# Fitting a helical minibinder to TsaE

The surface this minibinder covers on TsaE, a tRNA threonylcarbamoyladenosine biosynthesis protein from Burkholderiaceae, runs from a set of strands, across neighbouring loops, to a helical stretch where acidic and hydrophobic side chains sit close together. The binder has 66 residues, and its first helix supplies most of the starting contacts.

Target sequence: MPLLQERTLNLPDEAATARLGAALAEAVRKLPPQTVHLQLSGDLGAGKTTLSRAILRALGHAGKVRSPTYTLCEPYSVTRADGSPLTAYHFDLYRFADPEEWADAGFRDCFAEPAVNLVEWPEKAGRLLGEPDLHLLLQSDNSDADDAAERRIVTLRAYTQTGLTLLCAC

Starting binder: MTPAEREREMKLYMKKARFQVNLYKRRGRKIIEAGGKDKEEIREFLEEALMGLKSVQEEFEEKFLN

The predicted pose of the binder on its target:
């Protein structure tokens, strides 16, 4: 599936990362019922979990956001902008190694329902995930980052019309 | 929380628990198929299974018992 659009944004600090998460979440909450597939790539410490937490909190989750490193998938009960129910699935595939677990665990069904699937370390699952609506690559800035400057570069890639809608809301 | 919201939350918790059961059922089967001789693999399996179930239990207690 061809890339529809790509944008690069500079995120000077964690507050900028949080604002990006909020913009994505607001756009997602306004979508009609459909599957939504977001992928977050980048090295350890690139800000994937910070962005994931910001998205989930802005979708309306008030409680703790824990990395699903061991569980691989954490479901969340949130709401669309019109108040209707929305399920969000947060995947952290850092420890994922066995493709047969994907089917056996029932994760494929998460991508077949009108839910938001937010996937960290999507490269670990390869073709099992299929194409995302929007892919975000987070990278630390090439300049040696000061302890106080948590600069990131994020590259957004939209592969579907839904992904383009989300990209354009940022 | 309304009764409908509580039912939806409970269904999500049961789905989360099902994910963990299915994952560790698969992992246990692979250890048996390999002959069950790698002690470090068995130790890691047991540790990961316990941590996953503990996570499910802790969140249930936070949402439904507090």

Nothing here was measured: structures and outcomes alike come from computational prediction. Each step mutates the best design so far, called the parent, and is compared with it. All mutations are in the binder.

## 1. What do E58F and E62R do on helix 2?

Result: Predicted binding is essentially unchanged, and the parent stays. Neither glutamate holds a steady contact with the target, and neither does the phenylalanine or arginine that replaces it. Elsewhere, binder Q20 loses its hydrogen bond to the backbone of target T71, with no evident net cost.

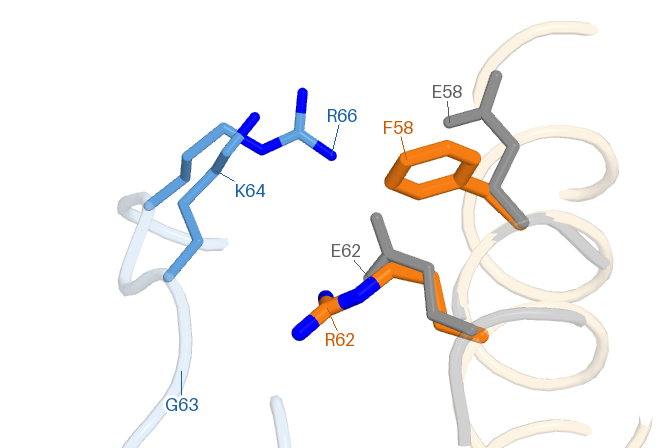
E58F and E62R near target G63, K64 and R66, with old side chains in gray, new ones in orange and target residues in blue. Throughout, dashed lines are the polar contacts of just the one model drawn; the discussion ignores those that don't recur across predictions.

## 2. How does K30Y fare on helix 1?

Result: It ranks worse and is dropped. The lysine forms a salt bridge with D98 in a target loop, whereas the tyrosine variant cannot be placed on the target with confidence. Losing a positive charge beside an acidic patch is a plausible cause.

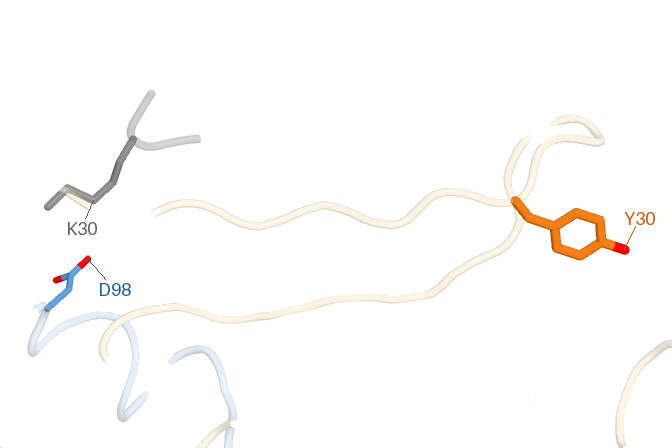
K30Y beside target D98, with the variant laid onto the parent's pose.

## 3. What happens with Q20K in the middle of helix 1?

Result: Predicted binding is reduced, so Q20 stays. The glutamine rests against target T71 and hydrogen bonds to its backbone. With lysine, no reliable bound arrangement emerges. A neutral amide may suit this loop better than a longer, charged side chain does.

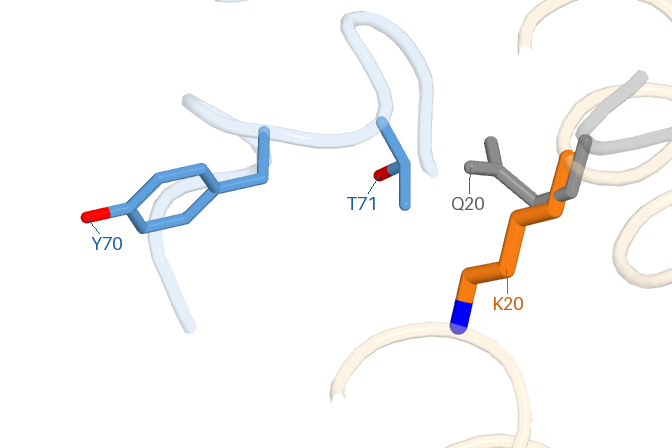
Q20K with target Y70 and T71.

## 4. What does R26H do opposite the acidic patch?

Result: The variant ranks better and becomes the parent. On helix 1, the arginine forms salt bridges with target D98, E100 and D104 and lies against E100, E101 and D104. Histidine keeps that packing and hydrogen bonds to D98 and D104, while binder R29 takes up a salt bridge with D104.

Binder L23 also gains contact with target T71, although Q20 and N22 lose their hydrogen bonds to the target backbone and M51 leaves target Y70. A compact polar ring may fit this spot well while a neighbour supplies the charge.

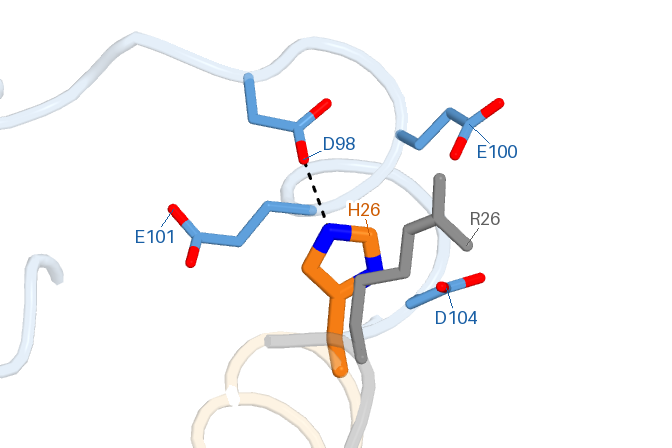
R26H among target D98, E100, E101 and D104.

## 5. How does the interface respond to K15N?

Result: It ranks worse, and the lysine is kept. From helix 1, K15 lies along target Y89, hydrogen bonds to it and pairs with target E113. The shorter, neutral asparagine only grazes Y89. Binder R18 gains a salt bridge to target D109 and Q20 recovers its backbone hydrogen bond, but these apparently do not replace the lysine's reach and charge.

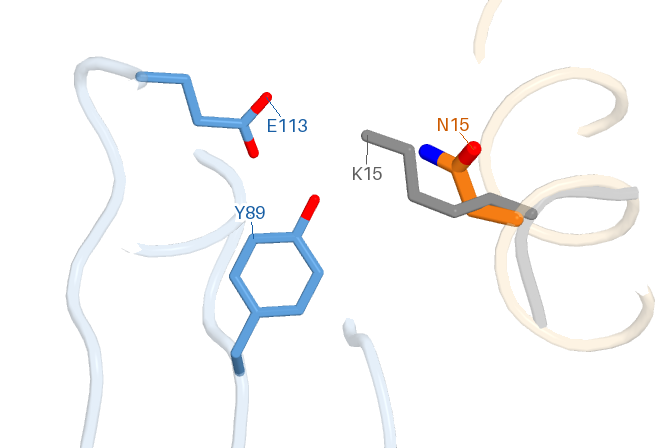
K15N with target Y89 and E113.

## 6. What comes of pairing Y24T with E48D?

Result: Predicted binding is improved, and both mutations are carried forward. Position 24, on helix 1, has no lasting target contact before or after. On helix 2, the parent's E48 leans on target Y70, whereas the shorter aspartate forms a salt bridge with target R95.

Binder Q20 regains its hydrogen bond to target T71 and M51 returns to target Y70, while L23 lets go of T71. Because the mutations arrive together, neither can be given the credit.

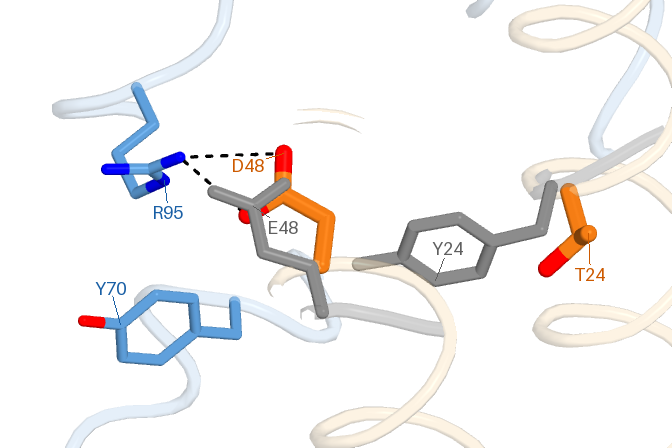
Y24T and E48D, shown with target Y70 and R95.

## 7. What do R8Q and R27K do together on helix 1?

Result: The pair ranks about level with the parent and is not adopted. R8 hydrogen bonds to target S77 and touches P85, while glutamine merely brushes S77 and T87. At position 27, a salt bridge to target E101 fades to a glancing contact. Binder E9 also loses its hydrogen bond to S77. New contacts, including binder L12 against target T87 and a salt bridge from binder E62 to target R66, may offset these losses.

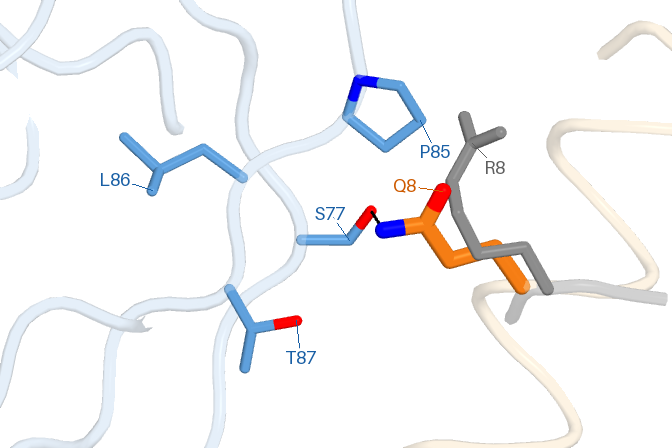
R8Q with target S77, P85, L86 and T87.

## 8. Where does K30H rank?

Result: It ranks worse than the parent, which stays. In this background K30 pairs with target E100, and histidine finds no consistent partner. Together with K30Y, this suggests that the position needs a long, positively charged side chain to reach the acidic patch.

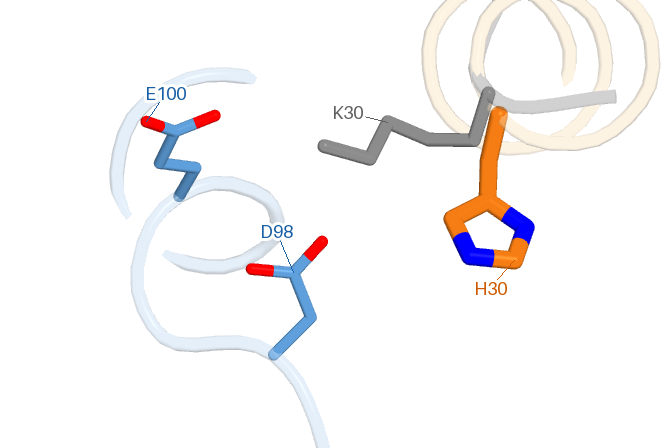
K30H near target D98 and E100.

## 9. What is the effect of F19V with Q20H?

Result: Predicted binding is sharply reduced, and both are discarded. In the parent, F19 on helix 1 nestles against target C73, F107 and C110, while Q20 holds the backbone of T71. The variant has no trustworthy placement on the target. Shrinking a hydrophobic anchor and changing its polar neighbour could each do harm, and this step cannot separate them.

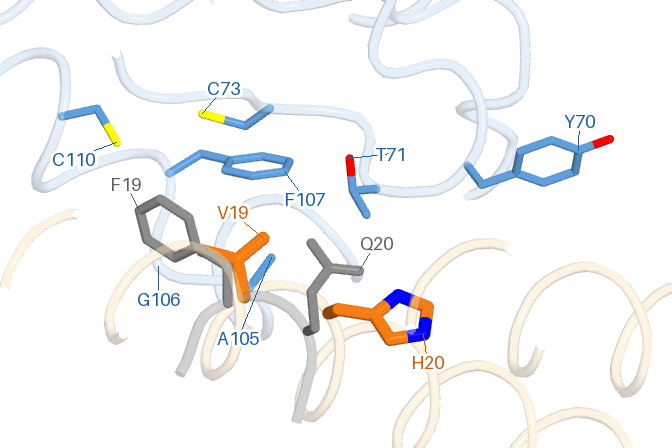
F19V and Q20H with target residues including T71, C73, F107 and C110.

## 10. What does the added hydroxyl of F19Y do?

Result: The variant ranks worse, so phenylalanine remains. Tyrosine meets the same target residues, C73, F107 and C110, so the contacts alone do not explain the drop. One possibility is the cost of placing a polar hydroxyl in largely nonpolar surroundings.

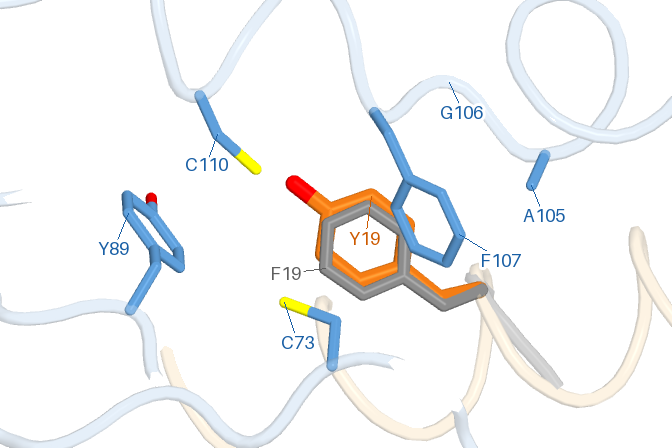
F19Y with target C73, Y89, A105, G106, F107 and C110.

## 11. How does F19L compare at the same site?

Result: Predicted binding is reduced, and F19 stays. Leucine keeps the contact with target F107 but loses C73 and C110. The binder picks up contacts with target Y70 and T71 elsewhere, to no net benefit. Being hydrophobic seems insufficient here, and the size and flat shape of the phenyl ring probably matter too.

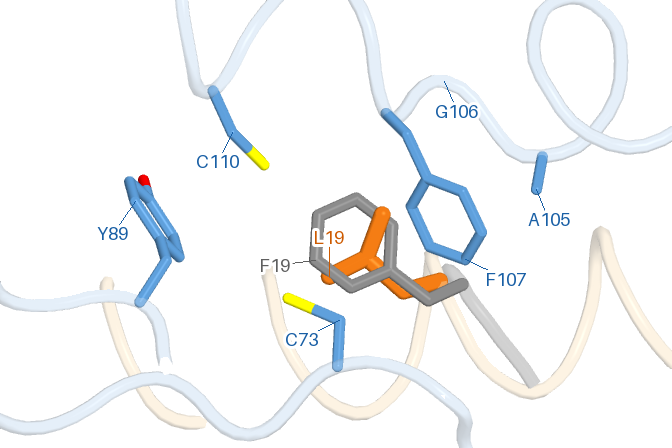
F19L with target residues including C73, F107 and C110.

## 12. What follows from reversing a charge with K15D?

Result: This design ranks far worse and is set aside. Aspartate keeps none of the lysine's contacts with target Y89 and E113, and binder L12 slips off target Y76. Binder R18 and F19 gain contacts with target D109 and G106, respectively. The loss is larger than with neutral asparagine, consistent with a short acidic side chain being repelled by E113.

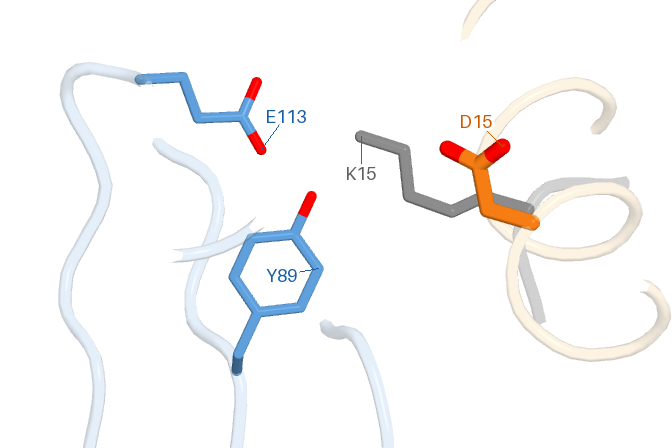
K15D beside target Y89 and E113.

## 13. How does L12F sit against the target's strands?

Result: Predicted binding is greatly reduced, so leucine is retained. Either side chain reaches from helix 1 to target P75, Y76 and S77. Nearby, binder K16 stops packing against target E74, while binder F19 gains target P75 and Y89. These changes do not readily explain so large a loss, though the bulkier ring may alter how the helix seats.

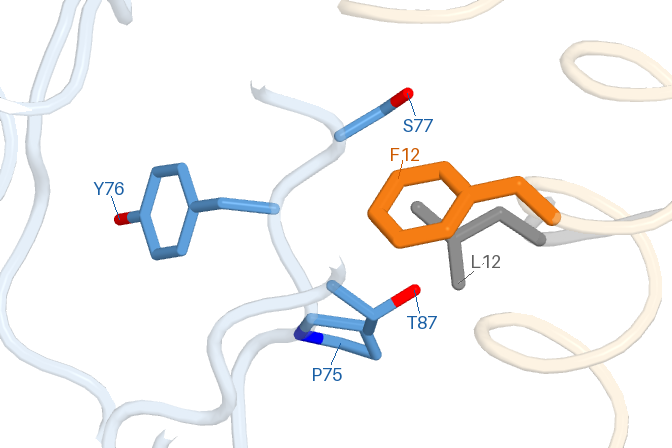
L12F with target P75, Y76, S77 and T87.

## 14. What happens when G52L adds a side chain to helix 2?

Result: It ranks worse, and glycine stays. G52 scarcely reaches target T71, whereas leucine presses against both Y70 and T71. Other contacts with that loop appear, but binder Q20 loses its hydrogen bond there, L23 loses target L72, and H26 no longer packs against target D104. The extra bulk may win local contact at the expense of helix 1's fit.

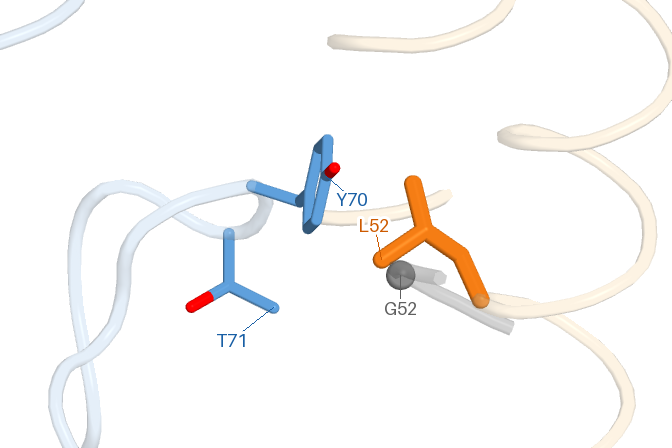
G52L next to target Y70 and T71.

## 15. What does the longer side chain of S55Q bring?

Result: Predicted binding is reduced, and the parent stands. Serine on helix 2 makes only faint contact with target T71 and E74, and glutamine keeps just the faint contact with T71. So small a difference leaves the outcome unexplained.

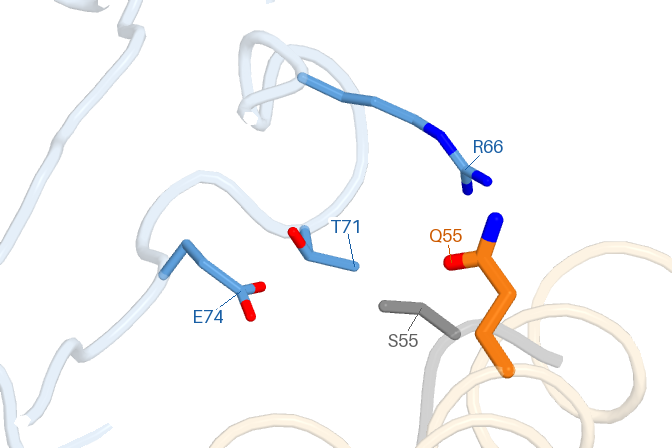
S55Q with target R66, T71 and E74.

## 16. What does R27K do by itself?

Result: Alone, it ranks worse and is not kept. Lysine preserves the charge, yet the salt bridge with target E101 dwindles to a marginal contact. Arginine's longer reach and broad guanidinium group probably matter. The even outcome of step 7 hints that R8Q, or the shifts accompanying it, compensates there.

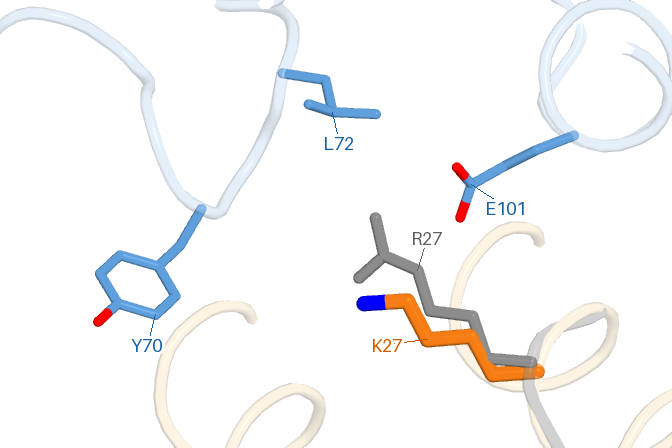
R27K with target Y70, L72 and E101.

## 17. How does Y13L on helix 1 affect the design?

Result: It ranks far better and becomes the parent. Neither tyrosine nor leucine makes a sustained target contact, so the effect appears indirect. Binder L12 gains contact with target T87 and binder E59 with target R66. Meanwhile, binder K16 comes near the like-charged R66, and E9 loses its hydrogen bond to target S77.

These mixed changes do not account for the size of the gain. Leucine favors helices and may improve the binder's own packing, but that is an inference.

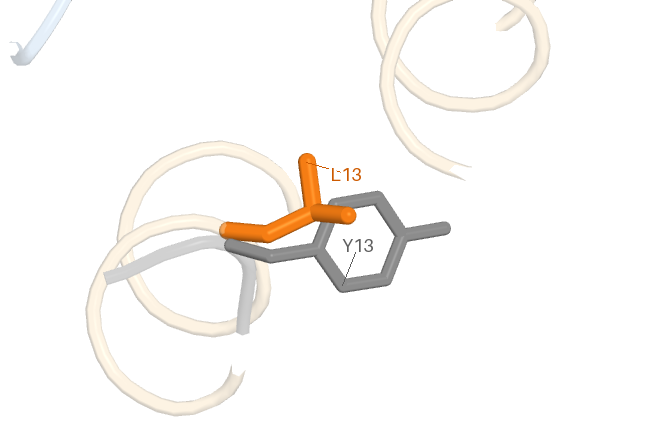
Y13L, with no target residue close enough to be drawn.

## The best design and what TsaE wants from a binder

The best design carries Y13L, Y24T, R26H and E48D. It ranks far better than the start, and its interface is predicted with confidence.

Final binder: MTPAEREREMKLLMKKARFQVNLTKHRGRKIIEAGGKDKEEIREFLEDALMGLKSVQEEFEEKFLN

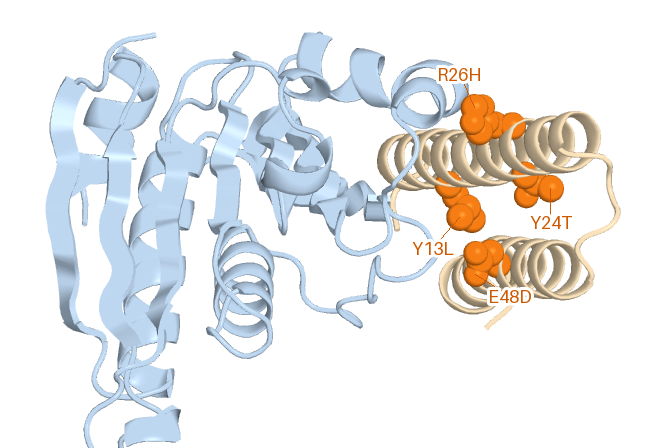
The final complex, with the target in pale blue, the binder in pale orange and side chains that differ from the start as orange spheres.

The predictions favor a helix with closely sized hydrophobic side chains. Binder F19 fits against target C73, F107 and C110, and both tyrosine and leucine do worse there. Against the strands, leucine at position 12 is much preferred to phenylalanine. Binder L23 extends this face toward target L72, A105 and F107, although no step varies it.

Around that core, the favored polar residues combine suitable chemistry with suitable reach. These are lysine at binder position 15 for target Y89 and E113, and glutamine at 20 for the backbone of target T71. The target's acidic patch of D98, E100, E101 and D104 is best met by histidine at 26, arginine at 27 and lysine at 30, with R29 alongside. On helix 2, D48 pairs with target R95, though it is favored only as tested, together with T24. Away from direct contact, leucine at 13 is strongly preferred to tyrosine.

The predictions argue against an acid or a short amide at 15, lysine at 20 or 27, rings at 30, and larger side chains at 12, 52 or 55. On this surface, added contact is no guarantee of a better rank, and a residue that does not touch the target can still matter a great deal.